# Nanobody substitutions against an Ignavibacteria glycosyl transferase domain protein

The target is a glycosyl transferase family 1 domain-containing protein from unclassified Ignavibacteria.

Target sequence: MEYLSIADVCIAPDQPNGLNEYLTLIKVMEYMKAKKPFVSFDLKETRDLAKGSGLYADSLDDFIQKILKIIDDPQLAAKLGKEGKAIIENEYLWEHSEKKLLSLYTKLLQ

Starting nanobody, numbered sequentially along the chain: EVQLVESGGGLVQAGGSLRLSCVASGISLRRHMMAWYRQPPGNERDWVATIFDDDTTYADSVKGRFTVSRDNAKNTLYLQMNSLEPEDTATYYCWDTDNDIWGQGTLVTVSS

Structure prediction before any mutation:
């Protein structure tokens, strides 16, 4: 029997400072490298980084529904994880995302 | 043996529409996660859209203008592009993320 736990889902906290955005992006990168599916609130930086490898929610209710969608469909979960890994490993795709992450990091250090 | 072939590109004026096709041979796309990417001249490939079953996700720059769809009986992925802008000029590629296979691309040129 194969199933997924809620622990495989990244939550992007809606916090008042840019540090939370940076920590969220680091978590998303870790999930992508680990071939793990994730759900995030719909933030431009996260969408630019992970592209089609994540599910992006616009409310708490939507976030919960997307978690359930991943839990209820192991094939979707696996494909999201595989796409995330492929994005990180593809030099063409990852270089763009890396530049975005570095830009955010630079803003945080100002 | 296994191929993805894009078609439907061409020259179009701003505000126009095009429909791209990606036909797979040697492999079934049923329940594959498929994506469209584009590479503007002199730039890196940028994500456009992803589809799995009926679920779709779009880059912000194309949301509301582009629609990805699939026809499993024809083993074909589509990208309907409306309200085209010169910035949409690029070579468009389809990607079968399940098998990590890319097509060779189809050129779309949007003139002012």
């Amino acid at each position: 029997m194969e199933y997924l736990s809620i622990a495989d889902v990244c939550i992007a906290p809606d916090q008042p400072n840019g540090l939370n955005e940076y920590l969220t992006l680091i978590k998303v990168m870790e999930y992508m490298k680990a071939k793990k599916p994730f759900v995030s609130f719909d933030l431009k930086e996260t969408r630019d980084l992970a592209k089609g490898s994540g599910l992006y929610a616009d409310s708490l209710d939507d976030f919960i529904q997307k978690i359930l969608k991943i839990i209820d469909d192991p094939q979707l979960a696996a494909k999201l994880g595989k796409e995330g890994k492929a994005i990180i490993e593809n030099e063409y795709l990852w270089e763009h995302s890396e530049k975005k992450l570095l830009s955010l990091y630079t803003k945080l250090l100002q | 043996e296994v191929q993805l072939v894009e078609s439907g590109g061409g020259l179009v004026q701003a505000g126009g529409s095009l429909r791209l096709s990606c036909v797979a041979s040697g492999i079934s796309l049923r329940r594959h996660m498929m994506a469209w990417y584009r590479q503007p001249p002199g730039n890196e490939r940028d994500w456009v859209a992803t589809i799995f079953d009926d679920d779709t996700t779009y880059a912000d720059s194309v949301k509301g203008r582009f629609t990805v769809s699939r026809d499993n009986a024809k083993n074909t992925l589509y990208l309907q592009m409306n309200s085209l802008e010169p910035e949409d000029t690029a070579t468009y590629y389809c990607w079968d993320t399940d098998n990590d296979i890319w097509g060779q691309g189809t050129l779309v040129t949007v003139s002012s």

All structures and binding changes here are computed predictions, not laboratory measurements.

## Y58V and D98L

The binder's Y58, in CDR2, makes a backbone hydrogen bond to target R47. Its D98, in CDR3, forms a salt bridge with target K79 and a backbone hydrogen bond to target K82.

Predicted affinity falls sharply, and the variant has no reliable bound position. Leucine cannot pair with lysine's charge, which is a plausible cause, though losing the ring at 58 may also matter.

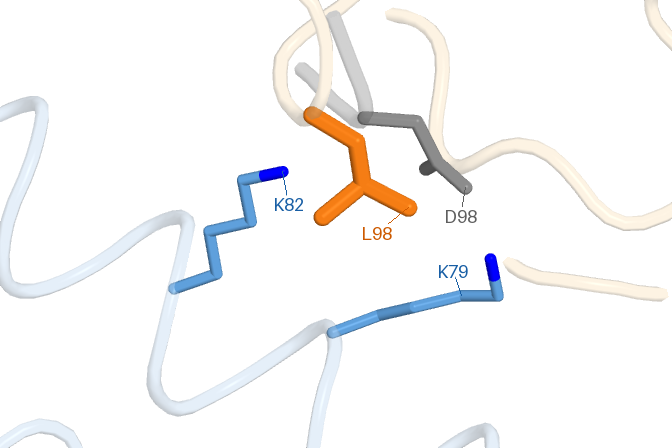
D98L overlaid on the parent's pose near target K79 and K82, with the old side chain gray, the new one orange and target residues blue. Only one of the repeated predictions is pictured each time, with dashes for its possible hydrogen bonds; some don't hold up in repeat predictions, and the text doesn't count them.

## T97V and N99S

In CDR3, T97 rests against target E83, while N99 has no consistent partner.

The result is a predicted loss. V97 still touches target E83 and adds packing and a backbone hydrogen bond with target K82, which S99 grazes. Binder T50 gains a hydrogen bond to target E83, but W95 leaves target I87 and L93, and R31 loses its salt bridge with target D73. Those losses may outweigh the additions.

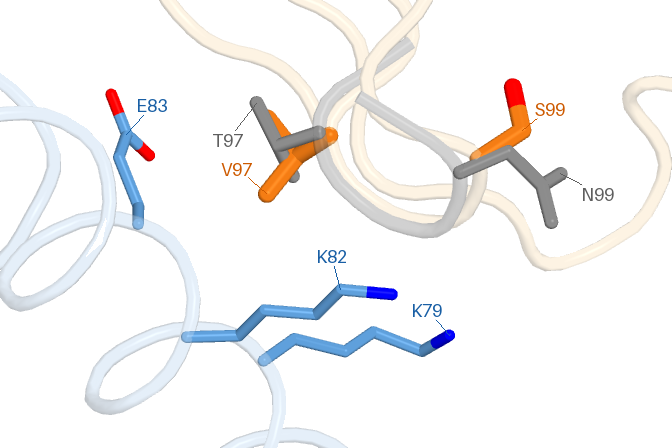
T97V and N99S beside target K79, K82 and E83.

## T50A and D98Y

T50, in CDR2, lies against target G52, and D98 pairs with target K79.

This variant shows a large predicted loss and cannot be placed with confidence. Tyrosine puts a bulky, neutral ring where a small acid meets a lysine, a likely mismatch, although the effect of T50A cannot be separated out.

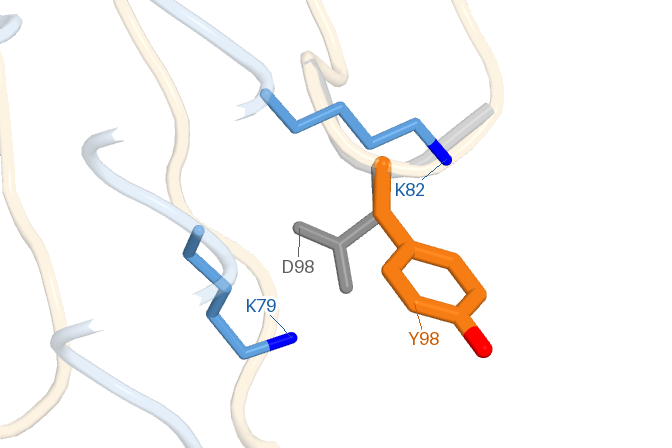
D98Y superimposed on the parent's pose, with target K79 and K82.

## H32Q, M33E and F52D

In CDR1, H32 only brushes target K79, while M33 sits against target K79, L80 and E83. The CDR2 ring of F52 covers target L76 and K79.

Predicted affinity decreases greatly, leaving no dependable complex to inspect. Two acids now replace hydrophobic side chains that face leucines. Burying them is probably costly, and E33 could also repel target E83.

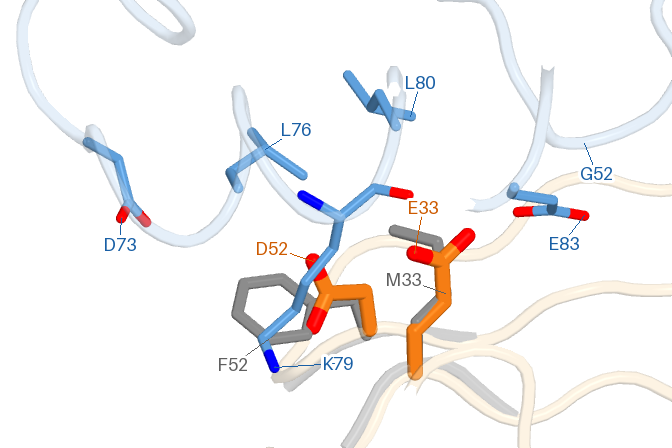
M33E and F52D on the parent's pose, near target L76, K79, L80 and E83.

## T50S and D98L

Serine removes a methyl group from T50, next to target G52, and leucine replaces the D98 carboxylate that meets target K79.

There is a large predicted loss, with no settled binding mode. D98L has now fared badly alongside two different substitutions, which points toward the missing salt bridge without isolating it.

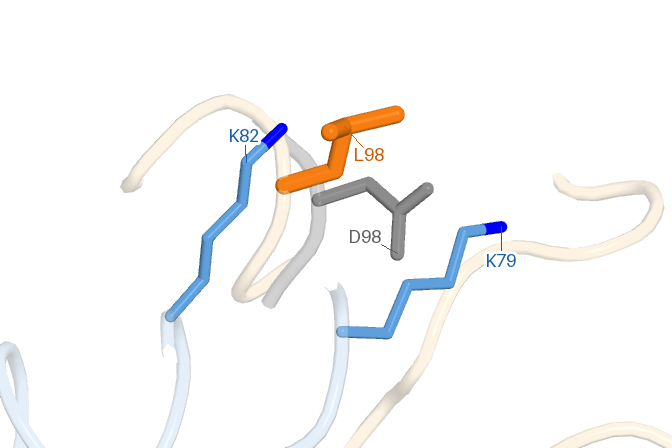
D98L beside target K79 and K82.

## F52D, D55R and W95D

F52 contacts target L76 and K79, and its CDR2 neighbor D55 forms a salt bridge with target K69. In CDR3, W95 spans target E83, A86, I87 and L93.

Predicted affinity falls steeply, and no convincing complex emerges. The likely costs are several: two aromatic surfaces disappear, R55 would face a lysine, and D95 would sit near a glutamate.

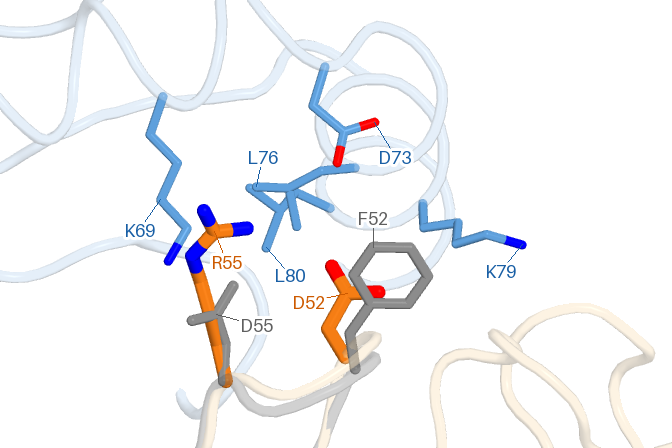
D55R and F52D overlaid on the parent's pose, near target K69, D73, L76 and K79.

## M33Y and F52E

Both original side chains touch target K79. M33 also reaches target L80 and E83, and F52 reaches target L76.

The pair brings a large predicted loss, with the binder's placement uncertain. Glutamate could in principle pair with the lysine, but this site may prefer a ring lying over the leucine and the lysine's hydrocarbon stem.

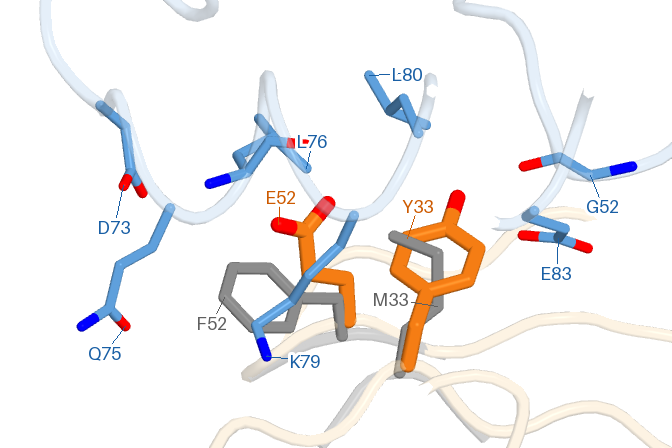
M33Y and F52E on the parent's pose, with target L76, K79, L80 and E83.

## R31Y and D55Y

R31, in CDR1, has a salt bridge with target D73, a hydrogen bond to target Q75 and a backbone hydrogen bond to target K79. D55 pairs with target K69.

Predicted affinity rises, and this variant becomes the parent. Y31 keeps only the backbone bond, while Y55 lies against target L55, K69 and L76. Binder R45 also gains contact with target Y92, and F52 with target Q75. Close approaches between acids disappear at binder E44 and D53, though one appears at D60.

Covering the leucines may be worth more than the lost salt bridges, since water competes strongly for exposed charges. Neither substitution can take the credit alone.

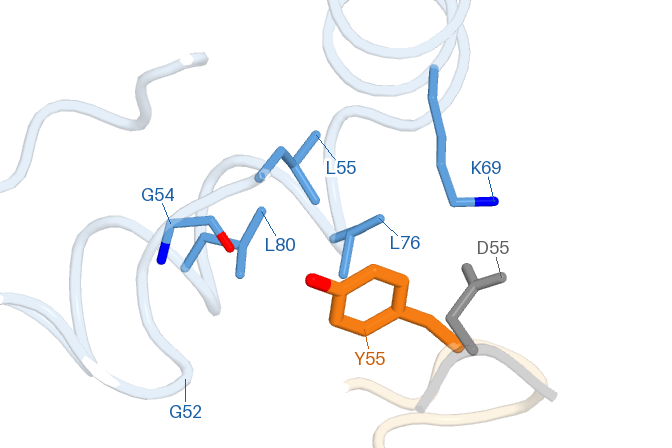
D55Y among target L55, K69, L76 and L80.

## T50N, Y55G and D98V

In the new parent, T50 skims target G52 and E83, and Y55 covers target L55, K69 and L76. D98 still engages target K79 and K82.

A large predicted loss follows, without a trustworthy bound arrangement. Glycine strips away the ring at 55 and valine removes the charge at 98, so both CDR2 and CDR3 probably lose their footing.

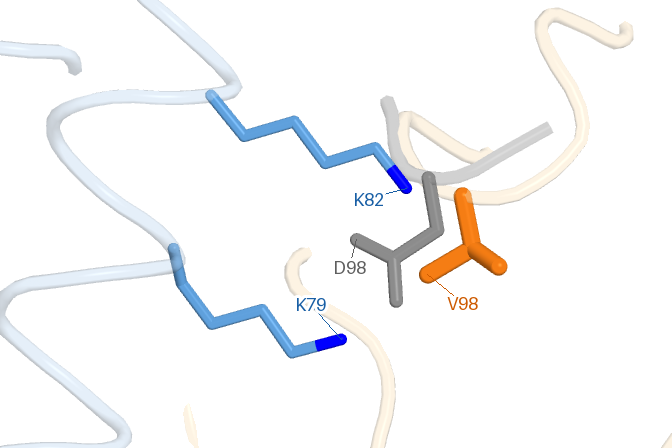
D98V superimposed on the parent's pose, beside target K79 and K82.

## Y55F, T57I and D98G

Y55 sits on the patch around target L76, nearby T57 lightly touches target R47 and G52, and D98 bridges to target K79.

Predicted affinity decreases sharply, and the new contacts cannot be read reliably. Phenylalanine preserves the ring, so suspicion falls more on D98G, which removes a charge and may loosen the loop. The other two substitutions could still contribute.

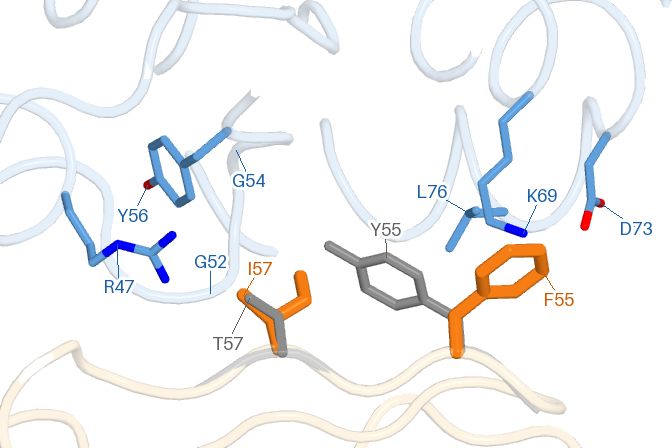
Y55F and T57I on the parent's pose, near target R47, G52, K69 and L76.

## Y31S, T50N and D100L

Y31 bonds to target K79 through its backbone, T50 makes glancing contact with target G52 and E83, and D100 in CDR3 hydrogen-bonds to target N90.

Together they give a predicted gain, and all three are carried into the next parent. S31 retains the backbone bond, N50 fits against target G52 and hydrogen-bonds to target E83, and L100 just reaches target A86. Binder T97 also bonds to target E83 and touches target K82, while Y55 extends to target L80. Binder M33 and W95 give up some packing.

Neutral hydrogen-bond donors suit a glutamate, so better pairing around target E83 may explain the gain. It also suggests that the earlier loss involving T50N owes more to Y55G or D98V.

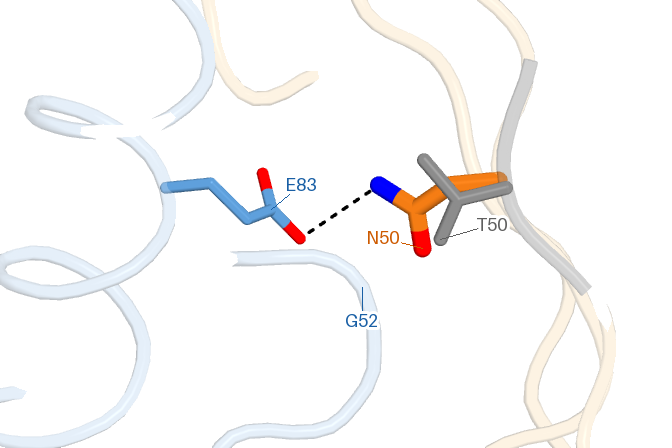
T50N beside target G52 and E83.

## Y55E and T97V

Y55 now covers target L55, L76 and L80 and hydrogen-bonds to the backbone of target G54. T97 touches target K82 and bonds to target E83.

Predicted affinity falls. E55 forms a salt bridge with target K69 but abandons the leucines, and V97 touches target E83 without a hydroxyl to offer it. Binder W102 also loses target Y92. New charge pairs, including binder D46 with target K51, apparently do not compensate.

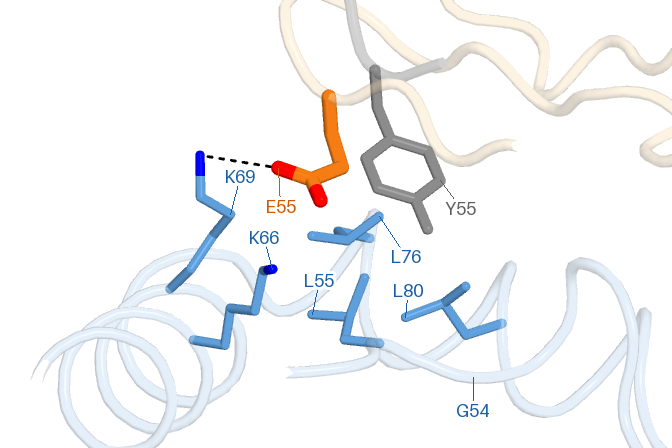
Y55E with target G54, L55, K69, L76 and L80.

## F52N and T97H

F52 lies across target Q75, L76 and K79, and T97 nestles against target K82 and E83.

The predicted loss is large, and the binder finds no clear position. Asparagine offers much less nonpolar surface than phenylalanine, and histidine may be too bulky to reproduce threonine's hydrogen bond.

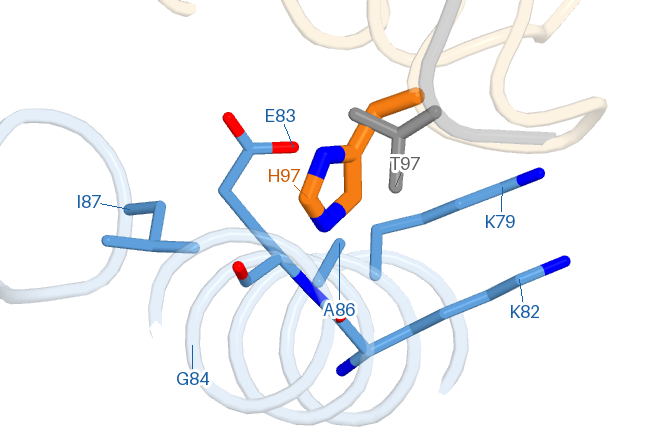
T97H overlaid on the parent's pose, near target K82, E83 and A86.

## M33I and Y55W

M33 contacts target K79 and E83. Y55 combines leucine packing with its bond to the backbone of target G54.

Here predicted affinity decreases. I33 keeps methionine's partners and adds target K82. W55 touches target L55, K69 and L76 but loses target G54 and L80. Binder D53 gains a salt bridge with target K79, while D98 loses its bonds to target K79 and K82. The altered shapes may shift the binder enough to disturb CDR3.

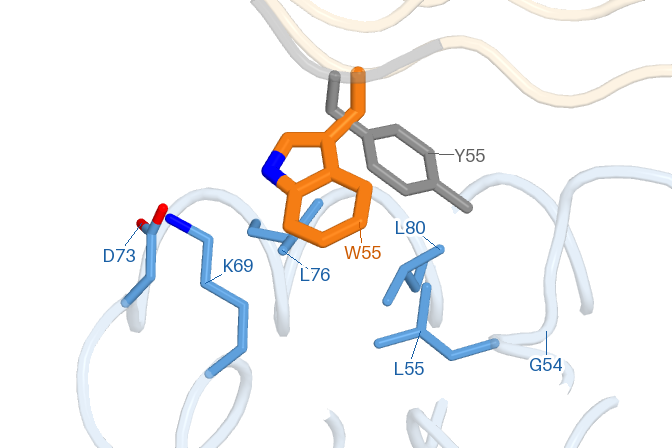
Y55W among target G54, L55, K69, L76 and L80.

## N50D, Y58L and L100V

N50 hydrogen-bonds to target E83, Y58 makes its backbone bond to target R47, and L100 has only marginal contact with target A86.

This combination produces a large predicted loss and no credible docking. Aspartate turns a donor into a negative charge beside a glutamate, making repulsion a likely contributor. Any role for Y58L is harder to explain from a backbone contact.

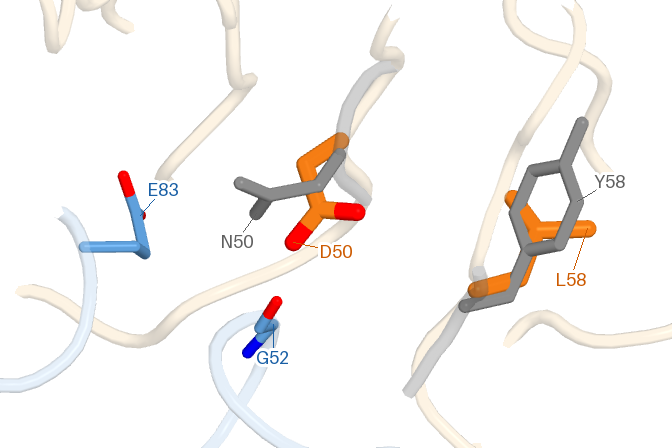
N50D and Y58L on the parent's pose, with target G52 and E83.

## N50P, F52Y and Y58H

All three positions lie in CDR2. N50 meets target G52 and E83, F52 covers target Q75, L76 and K79, and Y58 bonds to target R47.

Predicted affinity falls far below the parent's, and the bound geometry is unresolved. Proline cannot donate the bond to target E83 and may distort the backbone. F52Y is chemically milder, but the three effects are not separated.

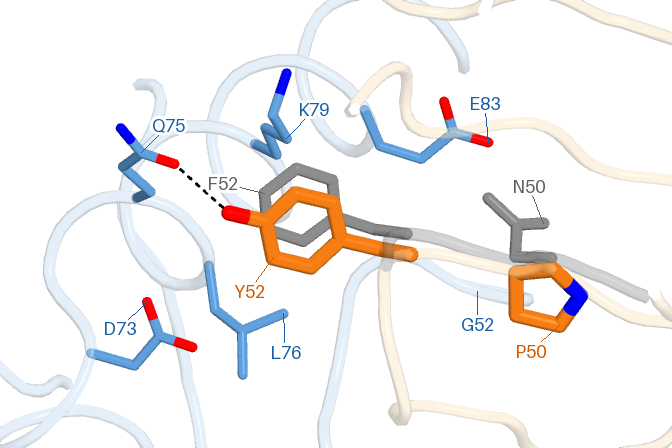
F52Y and N50P near target G52, L76, K79 and E83.

## S31G, M33Y and F52Y

S31 supplies a backbone bond to target K79. M33 touches target K79 and E83, and F52 rests on target Q75, L76 and K79.

Predicted affinity is essentially unchanged, so the parent stays. G31 keeps the backbone bond, and Y52 still covers target L76 and K79. Y33 contacts target G52, K79, L80 and E83 and bonds to the glycine's backbone. Binder W95 gains a bond to target E83, but N50 and Y55 each lose some packing, perhaps cancelling the additions.

Both tyrosines are tolerated here, which suggests that their earlier losses stem mainly from the accompanying substitutions.

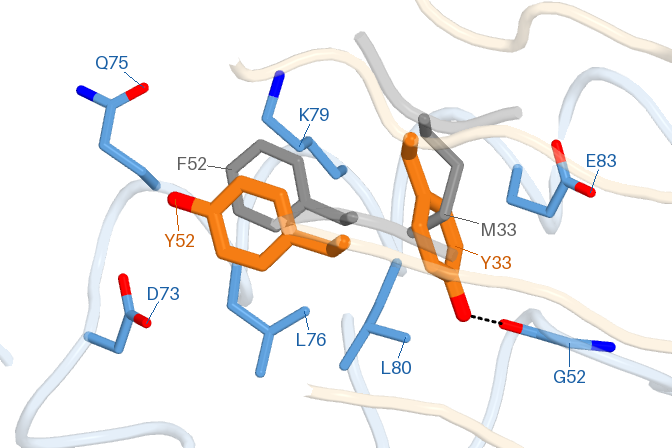
M33Y and F52Y with target G52, L76, K79, L80 and E83.

## M33Q, F52L and D98W

M33, F52 and D98 converge on target K79 from all three CDRs, the first two by packing and the third by a salt bridge.

The outcome is a large predicted loss, with no well-defined complex. Removing both the ring and the countercharge around this lysine probably undermines the site.

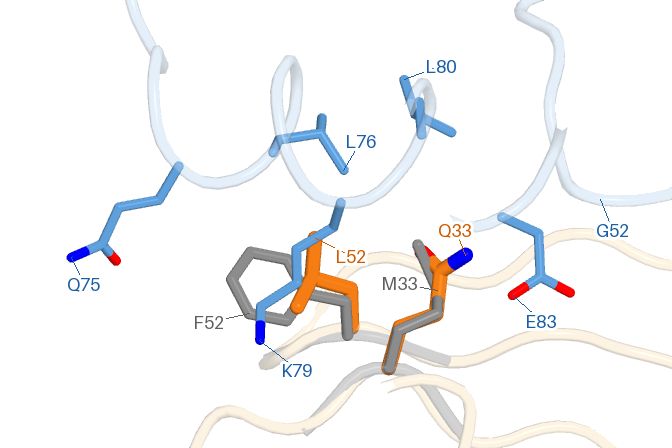
M33Q and F52L superimposed on the parent's pose, near target L76, K79, L80 and E83.

## The resulting design and what the predictions favor

The best design overall comes from the Y31S, T50N and D100L variant: EVQLVESGGGLVQAGGSLRLSCVASGISLRSHMMAWYRQPPGNERDWVANIFDDYTTYADSVKGRFTVSRDNAKNTLYLQMNSLEPEDTATYYCWDTDNLIWGQGTLVTVSS

It differs from the start by R31S, T50N, D55Y and D100L. Its predicted affinity is higher, although the modelled interface is only moderately confident.

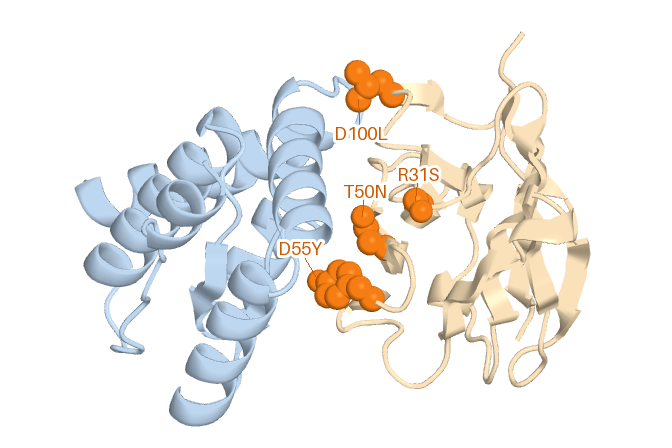
The final complex, with the target pale blue, the binder pale orange and side chains that differ from the start as orange spheres.

The predictions favor aromatic residues at binder positions 52 and 55, over the patch around target L76. Phenylalanine or tyrosine can serve at 52, while tyrosine fits best at 55, where it also bonds to the target backbone. They favor small, neutral donors, N50 and T97, beside target E83, and aspartate at 98 facing target K79. Every variant replacing D98 shows a large predicted loss, though each carries other substitutions too.

Binder position 31 is permissive, probably because its lasting contact uses the backbone, and 33 accepts methionine or, in one combination, tyrosine. Y58 is safest kept, since all its replacements accompany large predicted losses. Framework residues Y37, E44, R45, W47, D60 and W102 also carry the modelled interface, but no variant tests them.

The predictions argue against acids at binder positions 33, 50 and 52, proline at 50, losing the ring at 52 or 55, and removing the hydroxyl at 97 or the charge at 98.